# A nanobody against a DUF2442 domain-containing protein

The target was a DUF2442 domain-containing protein from Hyphomicrobiales, and the sequence used may represent just one domain of it.

Target sequence: MKRPLHILTAEAVIPGVLKVVWSDGYEGIVDIRGLMKAGPVFKPLQDADYFRSVKVDAFGHSIYWGEEYAEDVDFGCDRLREMAEDQAALLAKAS

Starting nanobody (VHH, 121 residues): EVQLVESGGGTVQPGGSLRLSCEVSGTIGIFIWAGWDRQAPGKQRELVATIDPDDKTDYADSVKGRFAISRDKDKNTVYLEMNNLKPEDTAVYYCDVILYNPDSYQASVSWGQGTQVTVSS

Computed backbone of the complex, before any changes:
């Protein structure tokens, strides 16, 4: 059987960049600065204090800012993991 | 701080039964998930049973119908009832629990120290 994946922690490293830990022990960096430029829904995240207030939901299924499930800005566990792995692969090629 | 204490392991004959307990204490958050893993000598750790907050359970094919995971919310304890035990079930069994801290909006996984189960004739 496969172990179900949960988000454990998410914290801001710098504005627009997160460190995320998943329940399988993987730790990854997720850079969303490109997304923050792409649409008005992400504009509040440009404020560093607001970005730092990132939260994990009570089921470990997503990260969000503001009120739980009330804001349009969230990232699901599997999508966030895909972003972390894709970005890590790009950095490995650049080094 | 969260502590896990596993108990209930031991030596049994093939066909026997054991009930493992995993008592969770300390600063207990909101329950997200629990599982029982096992590791036999020279083998990789494998997940054998899981339970979620709605008490929905899942099992590895090798133990399905013989093992049952459950929770006692009042005692903050996770159980693994093991029936019709076989020599291939011999392993160290580990409880793992994910708890959510509503004050920090973060979760953590905790692992027990393990309890030995030996099935021998």
């Amino acid at each position: 059987m496969k172990r179900p994946l949960h988000i454990l922690t998410a914290e801001a490293v710098i504005p627009g960049v997160l460190k995320v830990v998943w329940s399988d022990g993987y730790e990854g960096i997720v850079d969303i600065r490109g997304l923050m430029k792409a649409g008005p829904v992400f504009k509040p995240l440009q404020d560093a204090d607001y970005f730092r207030s990132v939260k994990v939901d009570a089921f470990g299924h997503s990260i969000y800012w503001g009120e739980e499930y009330a804001e349009d800005v969230d990232f699901g566990c599997d999508r966030l993991r895909e972003m972390a792995e894709d970005q890590a692969a790009l950095l490995a090629k650049a080094s | 701080e969260v502590q896990l204490v596993e108990s209930g392991g031991g030596t049994v004959q093939p066909g026997g039964s054991l009930r493992l307990s995993c008592e969770v204490s300390g600063t207990i958050g909101i329950f997200i998930w629990a599982g029982w893993d096992r590791q036999a000598p020279g083998k990789q750790r494998e997940l054998v049973a899981t339970i979620d907050p709605d008490d929905k359970t899942d099992y590895a094919d090798s133990v399905k119908g013989r093992f049952a995971i459950s929770r006692d919310k009042d005692k903050n304890t996770v159980y693994l009832e093991m029936n019709n035990l076989k020599p291939e079930d011999t392993a160290v069994y580990y409880c793992d629990v994910i708890l959510y801290n509503p004050d920090s909006y973060q979760a953590s996984v905790s692992w027990g120290q393990g309890t030995q189960v030996t099935v021998s004739s």

The site covered two stretches of the target. One ran from the N-terminal loop (M1 to I7) into a strand (L8 to A10), with S23 nearby, and the other was the loop from V54 to G60, with the strand residue Y64. Nothing was assayed: all structures and effects on binding were predicted by a model.

At the start, the nanobody's CDR3 spanned both stretches and made backbone hydrogen bonds to each. CDR1 lay against target H6 and its surroundings, while CDR2 and the framework met the target's N terminus. Nanobody numbering is sequential along the chain, not by an antibody scheme. Each design was made from the best one so far, the working design, and compared with it.

## The target's V56 loop and the edges of the interface

After Y100I, in CDR3, the nanobody showed a large predicted loss in affinity relative to the starting design. Y100 had hydrogen-bonded to the backbone of target V56 and lain against target V56, D57 and A58. Isoleucine offers neither a hydroxyl nor a flat ring, which may be why the model could no longer place the binder reliably.

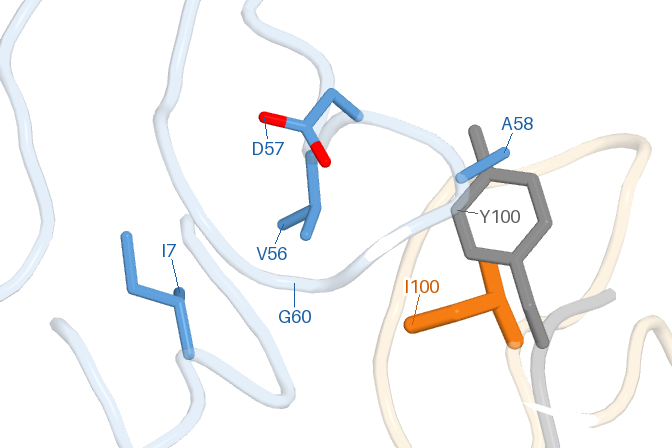
Y100I laid onto the earlier pose near target V56, D57 and A58, with the old side chain gray, the new one orange and target residues blue. The close-ups each come from a single predicted structure, whose polar contacts are dashed; some don't hold up in repeat predictions, and the text doesn't count them.

The I30D+D54K+S104T variant, with one mutation in each CDR, was predicted to be the stronger binder and became the working design. None of these positions touched the target consistently, before or after, although binder P53 gained a contact with target F59. The loops may have settled differently, but the contacts do not show which mutation helped.

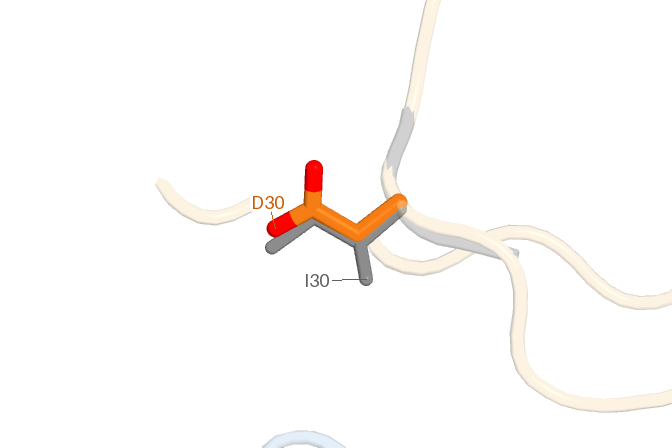
I30D, with no target residue close enough to be drawn.

Of the working design and its Y100Q variant, the working design was by far the better binder in the prediction. No dependable pose emerged. Glutamine can donate a hydrogen bond, but it is shorter and more flexible than tyrosine, so it probably could not both reach the backbone of target V56 and cover the loop.

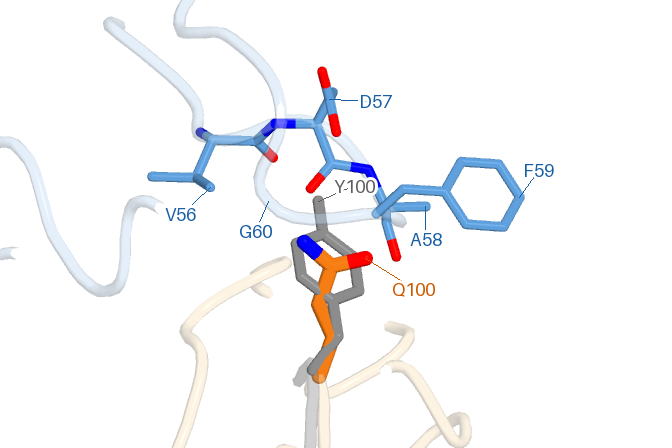
Y100Q laid onto the earlier pose, beside target V56 to G60.

The modelled interface for D58M+Y105W was much worse than that of the working design. Binder D58, in CDR2, had rested against target M1, while Y105, in CDR3, had lain against target K55 and paired its backbone with target V56. The variant lost a charge at one spot and gained a larger ring at the other. With no trustworthy pose, the two effects could not be separated.

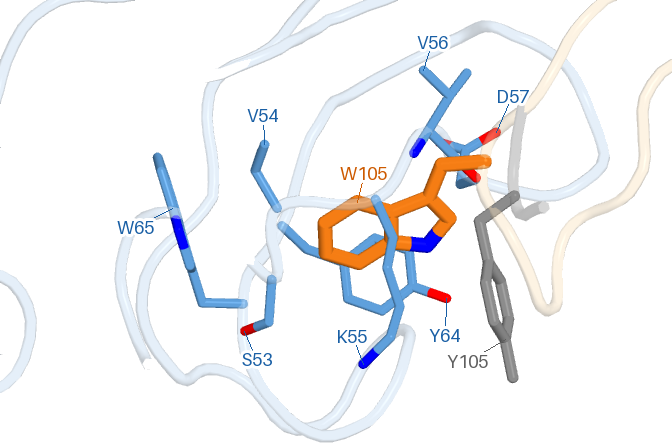
Y105W laid onto the earlier pose, near target K55, V56 and Y64.

Y105W+Q106P+A107M brought a steep drop in predicted affinity, and the binder's placement became uncertain. These consecutive CDR3 residues had tied the two stretches of the site together: next to Y105, Q106 touched target T9 and hydrogen-bonded to the backbone of target A10, and A107 paired backbones with target L8. Proline restricts an extended chain and methionine needs much more room than alanine, so either could have disturbed the pairing, but no mutation was tested alone here.

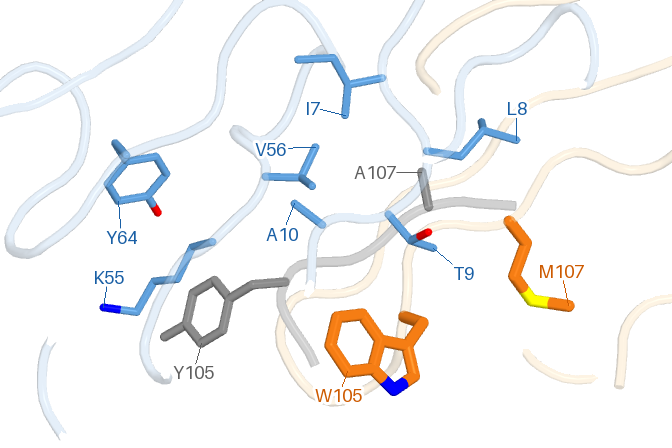
Y105W and A107M laid onto the earlier pose, with target L8, T9, A10, K55 and V56.

## Around target F59, H6 and V56

The P53S variant, altered in CDR2, came out as the stronger binder in the model and was carried forward. Serine touched target F59 just as proline had, so the contacts do not explain the gain. One possibility is that a less constrained backbone let CDR2 sit more comfortably.

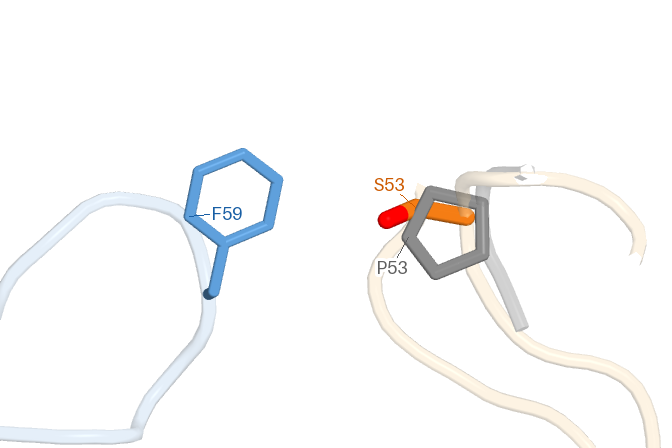
P53S beside target F59.

Between the working design and I98L, in CDR3, the prediction favored the working design. I98 had been touching target H6, and leucine reached both H6 and L8. Elsewhere, however, binder I32 lost target A58, binder A60 lost target M1, and binder V109 lost target L8. Moving the side-chain branch outward by one carbon seems to have shifted the whole fit, costing more than the local contact was worth.

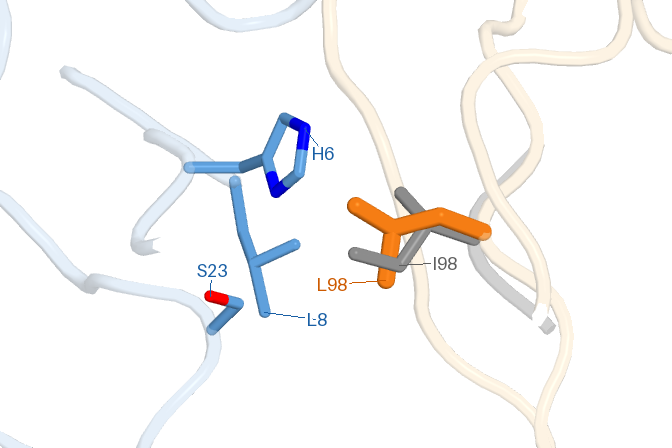
I98L with target H6, L8 and S23.

For Y100F, the computed interface was much poorer than the working design's, with no settled binding mode. Phenylalanine keeps the ring that lay against target V56 to A58 and removes only the hydroxyl. This pointed to the hydrogen bond with the backbone of target V56 as an important anchor.

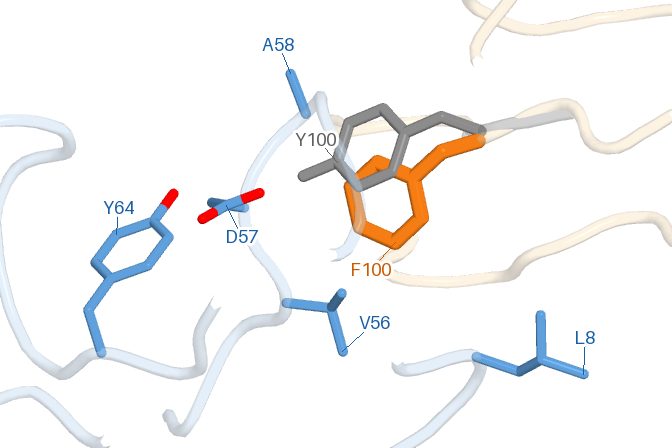
Y100F laid onto the earlier pose, near target V56, D57, A58 and Y64.

With Y100L, expected affinity fell far below that of the working design, and the model again failed to dock the binder convincingly. Leucine supplies hydrophobic bulk but cannot hydrogen-bond through its side chain. Taken with isoleucine, glutamine and phenylalanine, this suggested that the position needs a hydroxyl held at the end of a rigid ring.

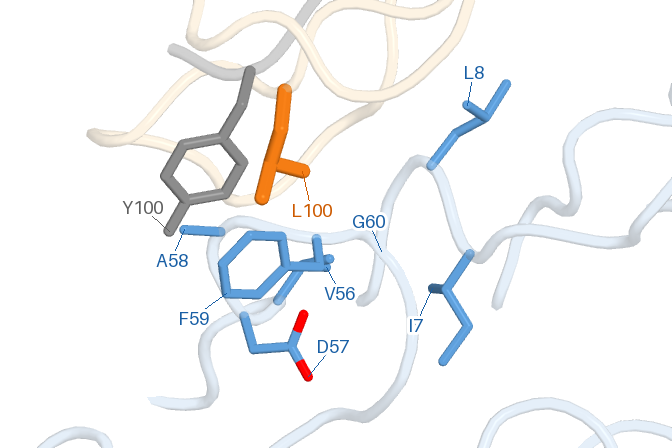
Y100L laid onto the earlier pose, with target I7, L8 and V56 to G60.

## The base of CDR3 and the target's N terminus

The D96S+V109Q variant, changed at both ends of CDR3, was modelled as the stronger binder and became the working design. Binder D96 had formed a salt bridge with target R3, whereas serine only grazed it, and binder W33 also lost its contact with R3. Glutamine at 109 kept valine's contact with target L8 and added a hydrogen bond to the backbone of target S23. That bond may have helped, or the second acid may have been surplus because binder D37 also paired with R3. The mutations came together, so neither can take the credit.

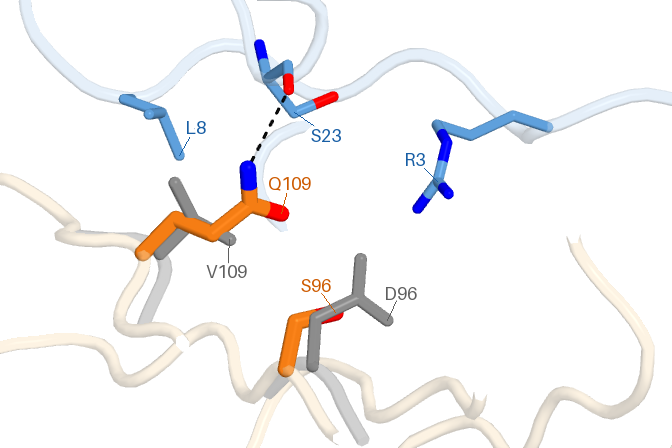
V109Q and D96S with target R3, L8 and S23.

Set against S96Y+I98T, the working design was much the better predicted binder. Tyrosine at 96 made no more than the glancing contact with target R3 that serine had. Threonine at 98 kept target H6 but lost target L8, which I98 was touching in this working design. A smaller, polar residue would be expected to cover a leucine less well, but its share of the loss was unclear.

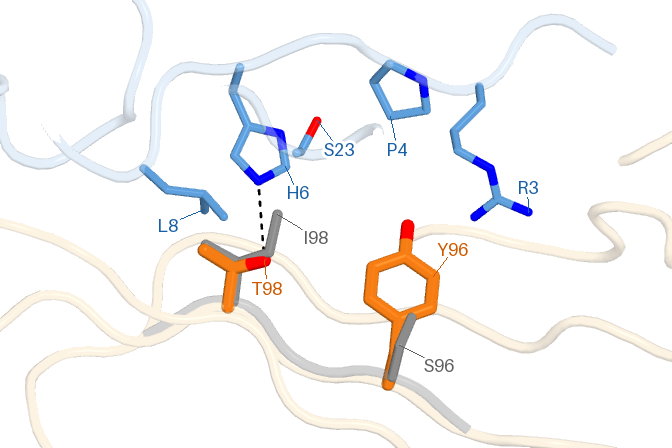
I98T and S96Y with target R3, P4, H6, L8 and S23.

S96Y alone also gave a far worse modelled interface than the working design. It was therefore enough to cause a large loss, leaving the effect of I98T unresolved. The contact with target R3 stayed marginal and does not explain the result. Perhaps a bulky ring crowded the base of CDR3, where the smaller aspartate and serine had fitted.

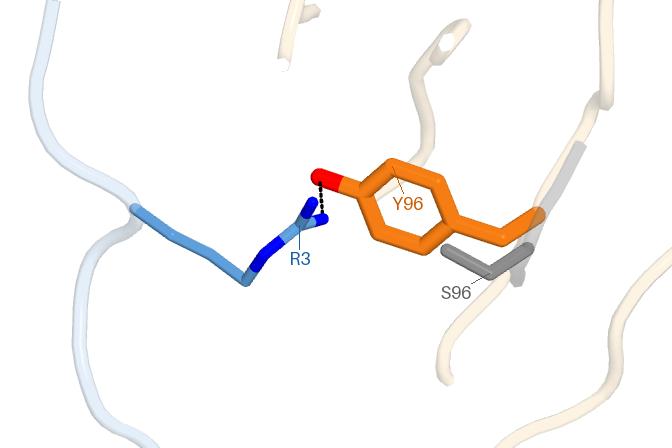
S96Y near target R3.

After Y59Q, in CDR2, predicted affinity was about level with that of the working design, which was retained. Tyrosine and glutamine each only brushed target M1, so this peripheral side chain probably contributed little either way.

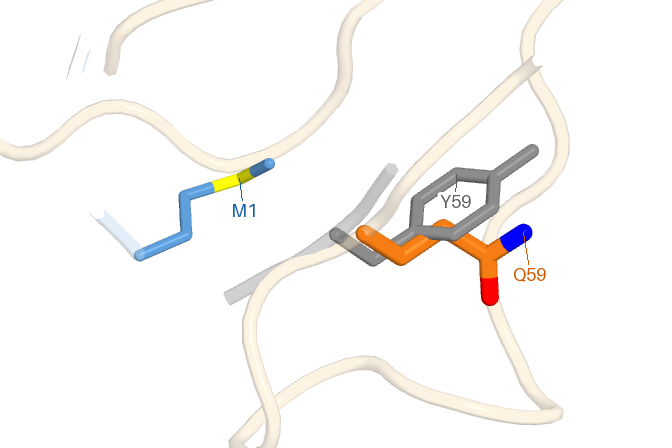
Y59Q near target M1.

## The contacts with target L8, K55 and F59

The I32T+Y105W+A107R variant was computed to be a much weaker binder and had no well-defined pose. Binder I32, in CDR1, had covered target A58 and F59, while Y105 and A107 held the backbone pairings with target V56 and L8. Threonine offers less hydrophobic surface, and arginine puts a long, charged chain where a methyl group had met a leucine. Both are plausible liabilities, though the design isolated none of its mutations.

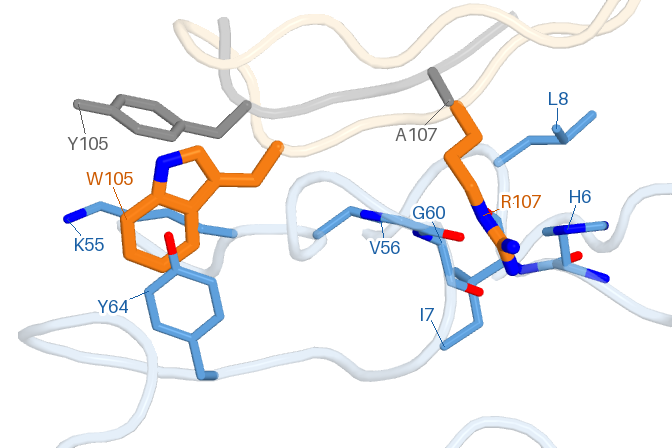
A107R and Y105W laid onto the earlier pose, near target H6, I7, L8, K55 and V56.

Of the working design and I98M+S108M, the model preferred the working design by a wide margin and could not position the variant with confidence. Binder I98 had touched target H6 and L8, and S108 had only skimmed L8. Flexible methionines may have lacked the compact shape this part of CDR3 needs, but either mutation could have been responsible.

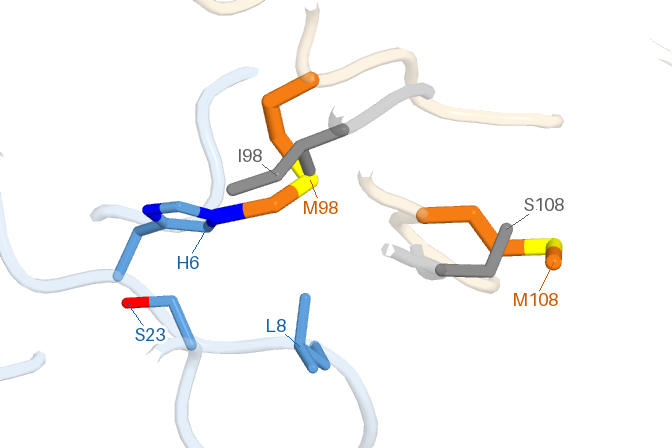
I98M and S108M with target H6, L8 and S23.

The predicted interface for Y105D was far inferior to the working design's, and its geometry was unreliable. An acid next to target K55 might look attractive, but aspartate is short and gives up the broad face that tyrosine laid against the lysine. That packing may also have steadied the backbone pairing with target V56.

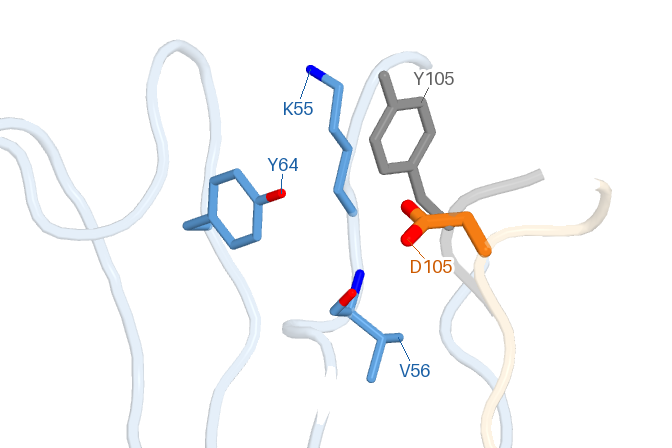
Y105D with target K55, V56 and Y64.

I32H+Q109S produced a large loss in computed affinity and left no credible pose. Histidine brought a polar ring to the hydrophobic contact with target A58 and F59. Serine was probably too short to keep glutamine's contacts with target L8 and S23. Either change, or both, could account for the loss.

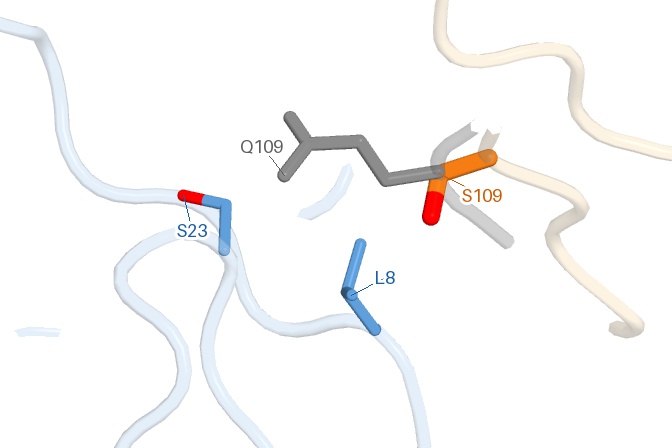
Q109S laid onto the earlier pose, beside target L8 and S23.

The T50N+Y105W variant was predicted to bind about as well as the working design and did not replace it. In CDR2, asparagine at 50 met target P4, where threonine had only brushed target M1. Tryptophan kept both the contact with target K55 and the backbone pairing with target V56, while binder Q109 lost its hydrogen bond to target S23. Tryptophan could thus be accommodated, at least alongside T50N, so the earlier losses in designs containing it may have come from the accompanying mutations.

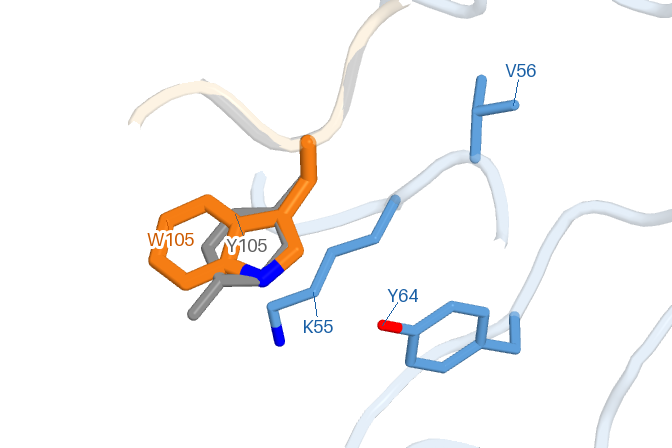
Y105W with target K55, V56 and Y64.

## The complex as a whole

The best design carried I30D+P53S+D54K+D96S+S104T+V109Q. It was predicted to bind far better than the starting nanobody, with a confidently modelled interface.

Final sequence: EVQLVESGGGTVQPGGSLRLSCEVSGTIGDFIWAGWDRQAPGKQRELVATIDSKDKTDYADSVKGRFAISRDKDKNTVYLEMNNLKPEDTAVYYCSVILYNPDTYQASQSWGQGTQVTVSS

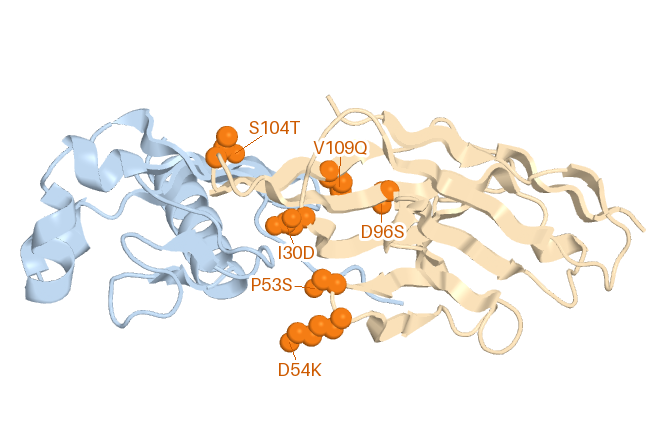
The final complex, with the target pale blue, the binder pale orange and the side chains that differ from the start as orange spheres.

## What this target wants

The predictions favor a CDR3 that grips exposed target backbone: binder residue 105 paired with target V56, A107 with target L8, and Q106 bonded to target A10. The clearest side-chain preference is tyrosine at binder 100, apparently for both its ring and its hydrogen bond to target V56. Binder 105 appears to want an aromatic face against target K55 and fared poorly as aspartate.

Isoleucine is favored at binder 98, against target H6 and L8, where even leucine did worse. Keeping I32 against target A58 and F59, a small residue at 107 and no proline at 106 is prudent, though that evidence came only from combined mutations. Glutamine at 109 suits the edge by target L8 and S23, but its hydrogen bond may be dispensable.

Around the target's N terminus, the best design kept binder D37 paired with target R3, L47, D58 and A60 against target M1, and W33 against target P4 and H6. Those residues were never varied alone. Binder 96 did not need to be acidic, at least alongside Q109, but the predictions argue against bulk there. The room for improvement lay mostly at the margins, in changes such as P53S that left the central backbone contacts intact.